The target is a Bacteroidota toxin of the type II toxin-antitoxin HicA family.

Target sequence: MSPLDGKETLKNLCGKGFKEAPNKSKDHKWIEFWHDGKLTRCRTKFSHNNQEINDYLIREMSRQINLNKKEFVAFAKCTLSQPQYVAILKEKSLV

Starting nanobody, numbered sequentially along the chain: EVQLVESGGGLVQAGGSLRLSCAASGFLSDDRYNYWYRQAPGKEREWVAAINYSGSTYYADSVKGRFTISRDNSKNTVYLQMNSLKPEDTAVYYCNVDDWDDDGDYRDYWGQGTQVTVSS

The two are predicted to dock like this:
Amino acid sequence: MSPLDGKETLKNLCGKGFKEAPNKSKDHKWIEFWHDGKLTRCRTKFSHNNQEINDYLIREMSRQINLNKKEFVAFAKCTLSQPQYVAILKEKSLV
Amino acid sequence: EVQLVESGGGLVQAGGSLRLSCAASGFLSDDRYNYWYRQAPGKEREWVAAINYSGSTYYADSVKGRFTISRDNSKNTVYLQMNSLKPEDTAVYYCNVDDWDDDGDYRDYWGQGTQVTVSS
Repeated sequence: MSPLDGKETLKNLCGKGFKEAPNKSKDHKWIEFWHDGKLTRCRTKFSHNNQEINDYLIREMSRQINLNKKEFVAFAKCTLSQPQYVAILKEKSLV
Repeated sequence: EVQLVESGGGLVQAGGSLRLSCAASGFLSDDRYNYWYRQAPGKEREWVAAINYSGSTYYADSVKGRFTISRDNSKNTVYLQMNSLKPEDTAVYYCNVDDWDDDGDYRDYWGQGTQVTVSS
């Protein structure tokens, strides 16, 4: 897969219901998905430098937010919407 | 393999307090999150509180100001202090750990639950 821009991906996910967790670690920061005012267990981490997201990171990050790689790339590029993401999570009984 | 064991549930009158404990056996990474959920009869399980990897706490609106989550890493135990209990708080309370280790392996652990019953 073509790599994703880290800063843009972070911005796009945070525009679709993710929030940065407080008290970031030294090497990375977590973002956490919120739905209907409730914290979910869907979370993924970014480097503090917002490094490029290569195919390895796409695989890891997609698993962390309960998407396959194609869905993750679509979500990062805003071709998969927040309501579509919520629908996927509902099918998995995660929300 | 990690086991989670909840304790501290029971019958309490409205306005009373209970302290739940969730003891974990085995290794959990520094990136783990600890959660409390509850499920009343005939209802879906709902999130109550969480404590993140660095100790920051989160609460559902229905329990804010009444419940406090805490963690003692030396005892591998998470607590839920429940004050000003209401009949609506009656449920089985479950602790949960989700843990992404350094190798990228996901581990999702649930306790067996502890009953909390709040009489009017």

All structures and binding outcomes here are computational predictions, and none was measured.

## Trial 1: Positions 96 and 108

Together, p.Asn96Trp and p.Asp108Tyr in CDR3 were predicted to impair binding severely. The binder's Asp108 had formed a salt bridge with target Arg41, which Asn96 only grazed. Losing the charge or adding bulk could have been responsible, but the variant had no reliable pose to inspect.

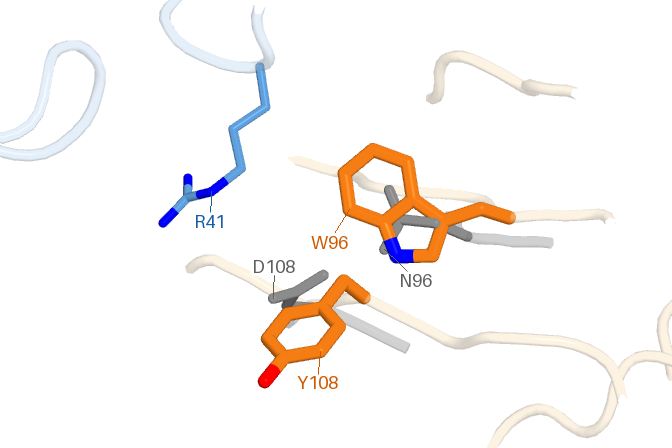
Substitutions p.Asn96Trp and p.Asp108Tyr by target Arg41, with old side chains gray, new ones orange and target residues blue. Only one of the repeated predictions is pictured each time, with dashes for its possible hydrogen bonds; only those that persist from model to model count as bonds in the text.

## Trial 2: Positions 54 and 56

The CDR2 pair p.Ser54Gly and p.Ser56Phe brought a predicted gain and became the reference. Phe56 gave up serine's hydrogen bond to target Asn23 but still lay against Pro22, whose ring suits an aromatic neighbor. The binder's Asn52 and Gly54 backbone now hydrogen-bonded to Asn23 instead.

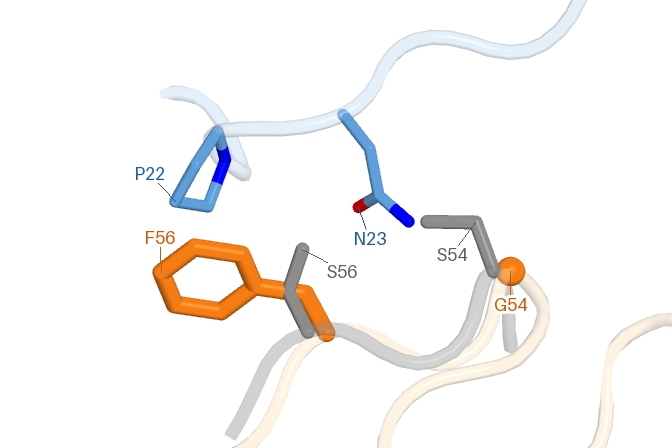
Substitutions p.Ser54Gly and p.Ser56Phe beside target Pro22 and Asn23.

## Trial 3: Positions 35 and 53

Combining p.Tyr35Glu in CDR1 with p.Tyr53Phe in CDR2 caused a large predicted loss. Glu35 traded packing on target Arg41 for a salt bridge with Arg43. Phe53 packed more widely but, lacking a hydroxyl, lost its bonds to the target backbone at Asn23 and Ser25. Three hydrogen bonds from the binder's backbone also vanished.

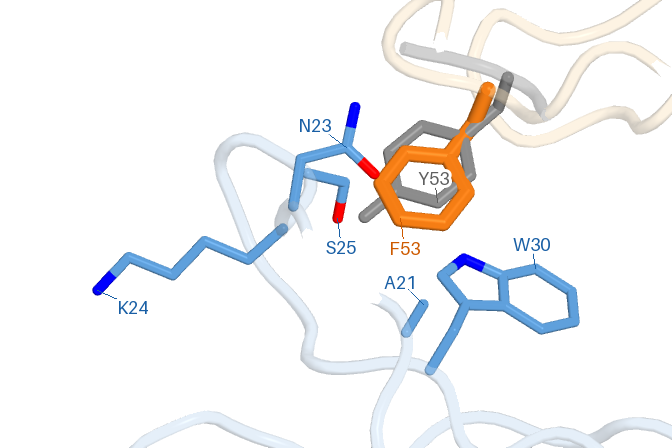
Substitution p.Tyr53Phe among target Asn23, Ser25 and Trp30.

## Trial 4: Positions 103 and 106

With p.Asp103Ala and p.Tyr106Asp in CDR3, predicted binding was essentially unchanged, and the reference stayed. Asp103 had only brushed the target, while Tyr106 had hydrogen-bonded to target Arg41. Neither replacement made a lasting contact, suggesting that this bond was dispensable.

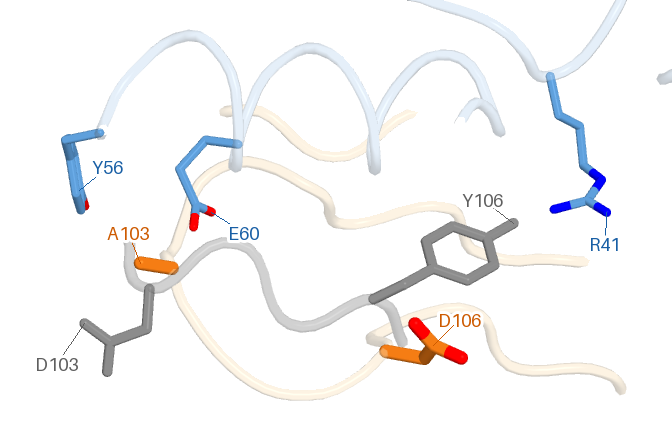
Substitutions p.Asp103Ala and p.Tyr106Asp with target Arg41, Tyr56 and Glu60.

## Trial 5: Positions 54 and 98

The variant carrying p.Gly54Pro and p.Asp98Gly was expected to be a much weaker binder. No dependable pose emerged. Proline restricts the backbone where Gly54 had bonded to target Asn23, and glycine removes the side chain with which CDR3's Asp98 had held target Arg43. Either could have mattered.

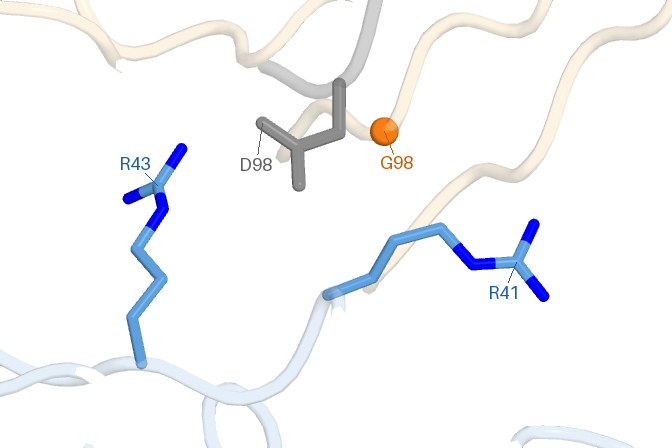
Substitution p.Asp98Gly near target Arg41 and Arg43.

## Trial 6: Positions 58 and 105

A steep predicted loss followed p.Tyr58Val in CDR2 and p.Asp105Pro in CDR3. Tyr58 had packed against target Pro22, Glu32, Trp34 and Leu39 and hydrogen-bonded to Glu32. The shorter valine reached only Trp34 and Leu39. Asp105 had hardly touched the target, making tyrosine's loss the likelier cause, though proline may have reshaped CDR3.

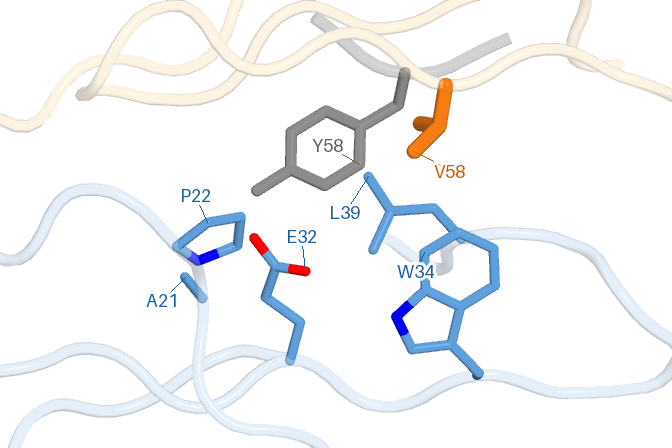
Substitution p.Tyr58Val facing target Pro22, Glu32, Trp34 and Leu39.

## Trial 7: Positions 100 and 108

The CDR3 substitutions p.Trp100Tyr and p.Asp108Lys were predicted to impair binding. Tyr100 kept contact with target Gln64 and exchanged Arg63 for Trp30. Lys108 replaced a salt bridge to target Arg41 with a probably repulsive like charge, and the binder's Asp98 switched its salt bridge from Arg43 to Arg41.

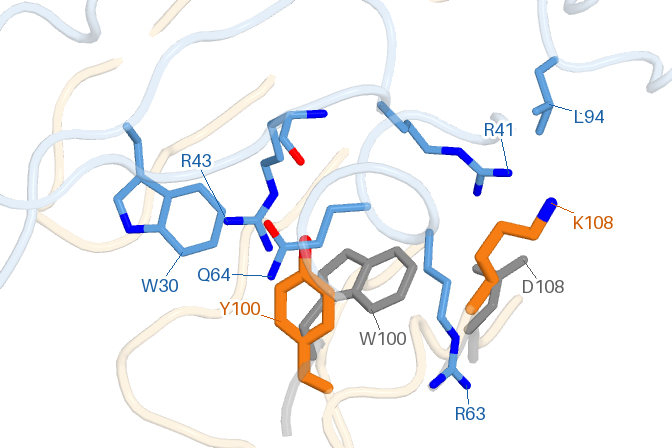
Substitutions p.Trp100Tyr and p.Asp108Lys with target Trp30, Arg41, Arg63 and Gln64.

## Trial 8: Positions 53 and 98

Pairing p.Tyr53Ser with p.Asp98Asn was predicted to improve binding, and both entered the reference. Ser53 surrendered tyrosine's bonds to the target backbone and only skimmed Trp30. Asn98 kept its backbone bond to target Arg43, with a neutral hydrogen bond replacing the salt bridge. Meanwhile, the binder's Tyr35 gained packing on target Leu39 and Thr40 and a bond to the Thr40 backbone, which may have outweighed the lost contacts.

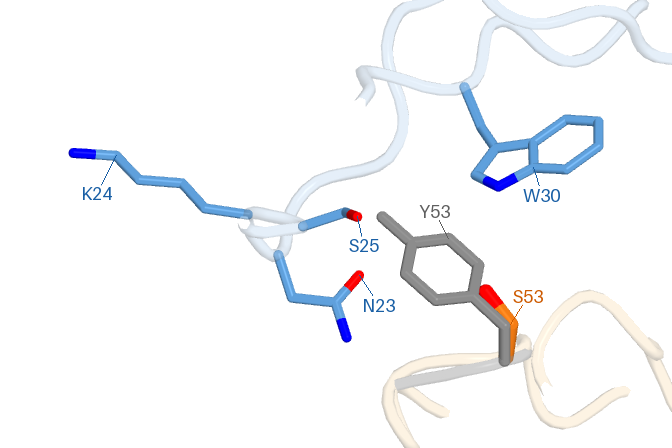
Substitution p.Tyr53Ser near target Asn23, Ser25 and Trp30.

## Trial 9: Positions 54 and 56

Introducing p.Gly54Asp and p.Phe56Gly produced a large predicted loss. Asp54 lost the backbone bond to target Asn23, and Gly56 had no side chain to cover Pro22. Packing by the binder's Tyr33, Tyr35 and Asp108 also thinned, suggesting effects beyond CDR2.

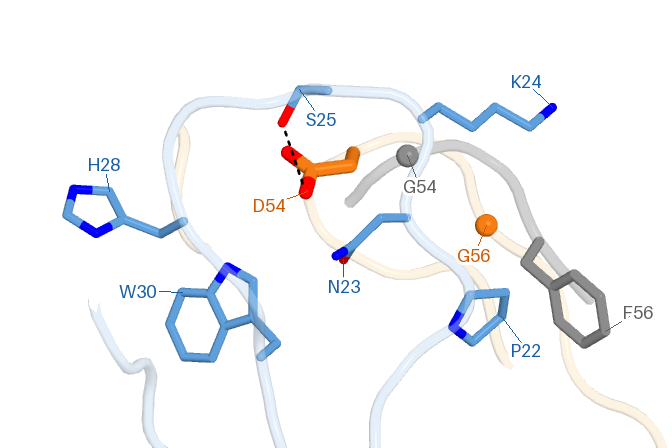
Substitutions p.Gly54Asp and p.Phe56Gly along target Pro22 to Ser25.

## Trial 10: Positions 52 and 104

Together, p.Asn52Arg in CDR2 and p.Gly104Tyr in CDR3 were predicted to impair binding sharply. Arg52 made a salt bridge with target Glu32, and Tyr104 reached target Tyr56, Glu60 and Arg63. However, binder positions 52 and 54 lost their bonds to target Asn23, and Tyr58 left Pro22. The long arginine may have displaced better-fitting neighbors.

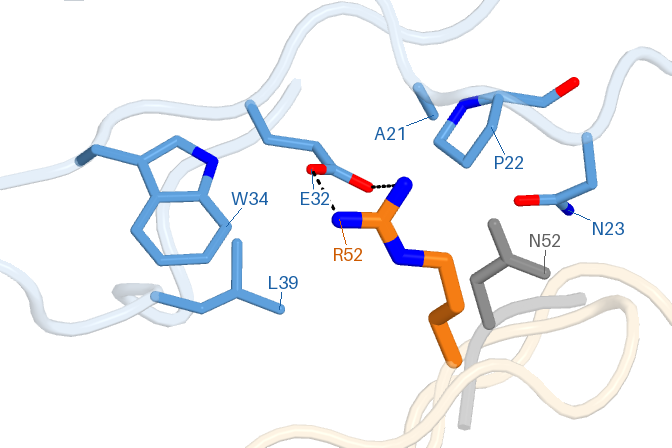
Substitution p.Asn52Arg among target Pro22, Asn23 and Glu32.

## Trial 11: Positions 98 and 100

With p.Asn98Asp and p.Trp100Glu, the nanobody was expected to be a far weaker binder. Both acids found salt bridges, to target Arg43 and Lys45 respectively. Yet tryptophan's packing on target Trp30, Arg43 and Gln64 disappeared, as did the hold of binder Tyr35 on target Thr40. Charge pairing apparently could not compensate.

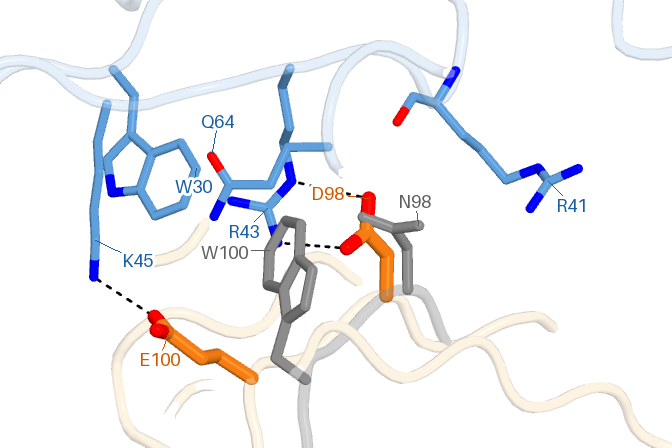
Substitutions p.Asn98Asp and p.Trp100Glu with target Trp30, Arg43 and Lys45.

## Trial 12: Positions 56 and 58

The pair p.Phe56Val and p.Tyr58Asn gave a major predicted loss. The model could not place this variant confidently. Both aromatic rings that had covered target Pro22 were gone, and the smaller replacements probably could not span the patch from there to Trp34 and Leu39.

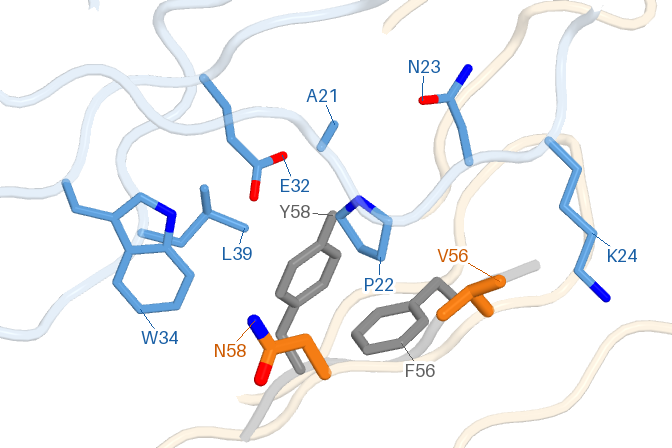
Substitutions p.Phe56Val and p.Tyr58Asn by target Pro22, Glu32, Trp34 and Leu39.

## Trial 13: Positions 31 and 58

Combining p.Asp31Asn in CDR1 with p.Tyr58Gly was predicted to impair binding heavily. The pose was again uncertain. Asparagine lacks the charge with which Asp31 had paired with target Lys45, while glycine removes all of Tyr58's side-chain contacts. Their separate costs remained unknown.

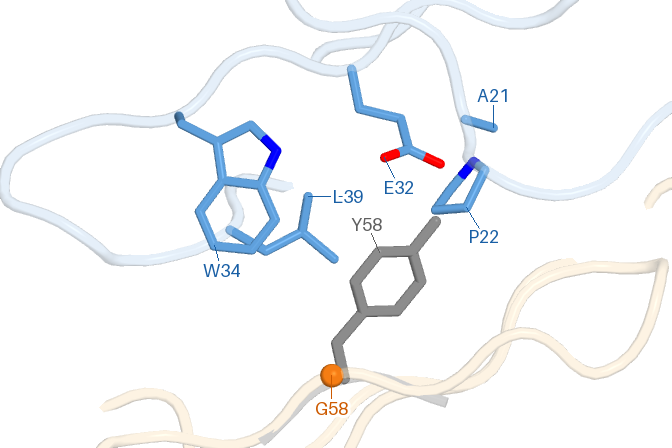
Substitution p.Tyr58Gly, laid onto the earlier design's pose, with target Pro22, Glu32, Trp34 and Leu39.

## Trial 14: Positions 31 and 35

The CDR1 substitutions p.Asp31Ser and p.Tyr35Arg led to a large predicted loss. Ser31 retained the backbone bond to target Arg43 but lost Trp30 packing and the Lys45 salt bridge. Arg35 still bonded to the target's Thr40 backbone, but left Leu39 and brought positive charge close to Arg43, a likely source of repulsion.

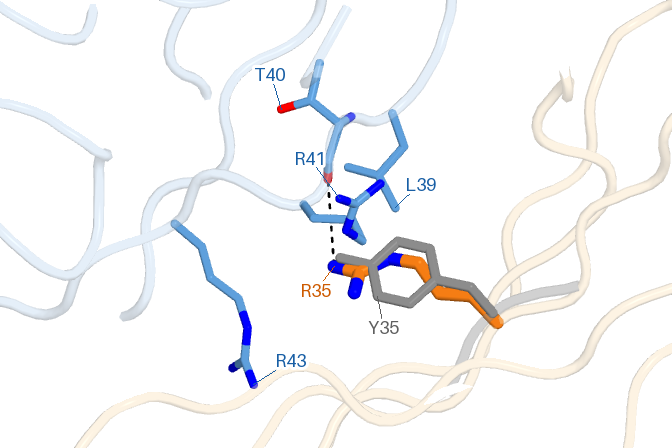
Substitution p.Tyr35Arg among target Leu39, Thr40, Arg41 and Arg43.

## Trial 15: Positions 32 and 56

The design with p.Arg32Tyr in CDR1 and p.Phe56Leu was expected to be a much weaker binder. Position 32 scarcely met target Arg43 in either form, and Leu56 still rested on Pro22. The binder's Gly54 lost target Asn23 and Tyr58 lost Pro22, hinting that phenylalanine seated CDR2 better, though the contacts did not fully explain the drop.

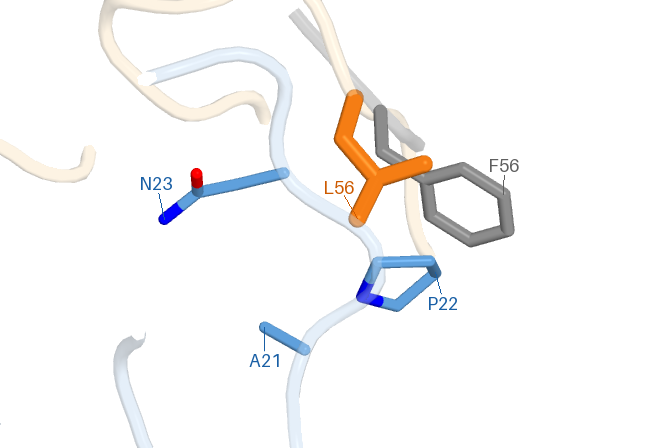
Substitution p.Phe56Leu beside target Ala21, Pro22 and Asn23.

## Trial 16: Positions 35 and 108

Pairing p.Tyr35Arg with p.Asp108Thr was predicted to impair binding greatly. No trustworthy pose was found. Both original residues had contacted target Arg41, and adding a positive charge while removing a negative one plausibly suited this basic surface poorly.

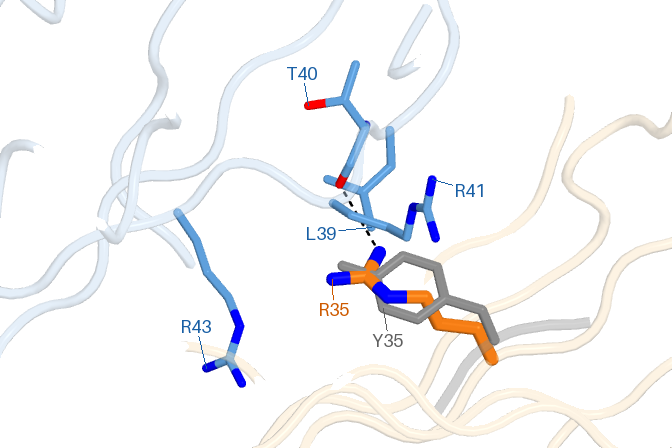
Substitution p.Tyr35Arg near target Thr40, Arg41 and Arg43.

## Trial 17: Positions 100 and 103

In CDR3, p.Trp100Ile and p.Asp103Tyr yielded a predicted gain and became the reference. Ile100 only grazed target Trp30, giving up tryptophan's broader packing, and Tyr103 lightly touched target Arg59 and Glu60. The binder's Gly54 also lost its bond to target Asn23. These contacts did not explain the gain.

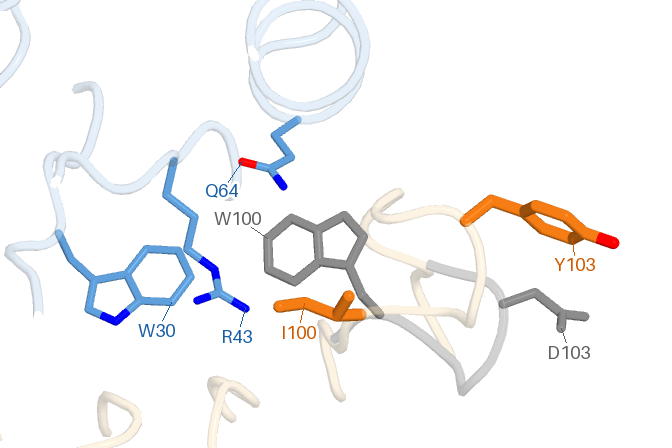
Substitutions p.Trp100Ile and p.Asp103Tyr with target Trp30, Arg43 and Gln64.

## Trial 18: Positions 35 and 58

Together, p.Tyr35Leu and p.Tyr58Arg caused a large predicted loss. Leu35 kept only faint contact with target Leu39. Arg58 formed a salt bridge with target Glu32 and still touched Trp34, but left Pro22 and Leu39. The binder's Tyr37 also lost target Arg41. Neither replacement seemed to match tyrosine's combination of a flat ring and a hydroxyl.

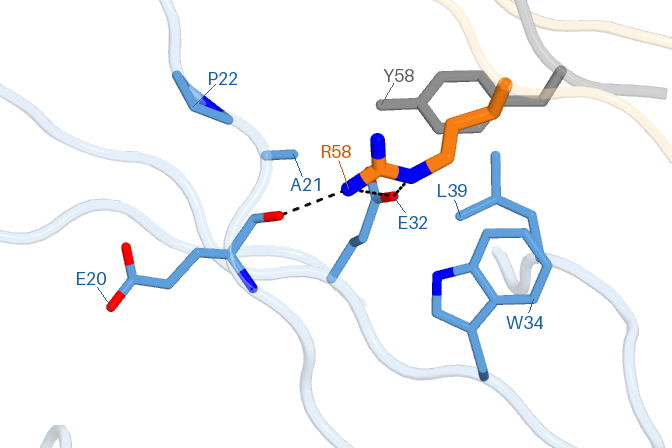
Substitution p.Tyr58Arg among target Pro22, Glu32, Trp34 and Leu39.

## The final design

The best design came from trial 17 and was expected to be a far stronger binder than the start, with a confidently modelled interface. It carried p.Tyr53Ser, p.Ser54Gly, p.Ser56Phe, p.Asp98Asn, p.Trp100Ile and p.Asp103Tyr.

Final sequence: EVQLVESGGGLVQAGGSLRLSCAASGFLSDDRYNYWYRQAPGKEREWVAAINSGGFTYYADSVKGRFTISRDNSKNTVYLQMNSLKPEDTAVYYCNVNDIDDYGDYRDYWGQGTQVTVSS

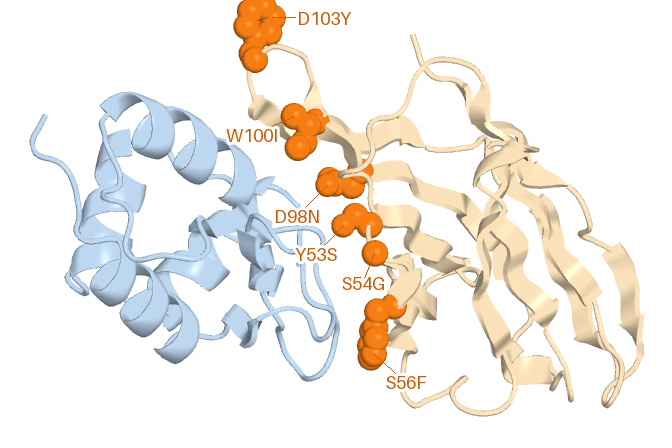
The final complex, with the target pale blue, the binder pale orange and side chains differing from the start as orange spheres.

## What this target wants

Because substitutions came in pairs, individual preferences are inferences. The predictions favor aromatic side chains over the target's Pro22, Glu32, Trp34 and Leu39 patch. Binder Phe56 covers Pro22, Tyr58 spans the patch, and Tyr33 and Tyr58 hydrogen-bond to Glu32. Nearby, small residues at binder positions 53 and 54 are favored, particularly glycine at 54.

Along the target's Leu39 to Lys45 stretch, the predictions favor binder Tyr35 against Leu39, Thr40 and Arg41, with framework Tyr37, Trp47 and Trp110 adding packing. They also favor acids at binder positions 31 and 108, facing Lys45 and Arg41, and a hydrogen-bonding side chain such as asparagine at 98, facing Arg43. Binder position 100 accepts a smaller hydrophobic residue.

The changes to avoid, on these predictions, are replacing Tyr35, Phe56 or Tyr58, placing positive charge near target Arg41 and Arg43, and trading packing for an extra salt bridge.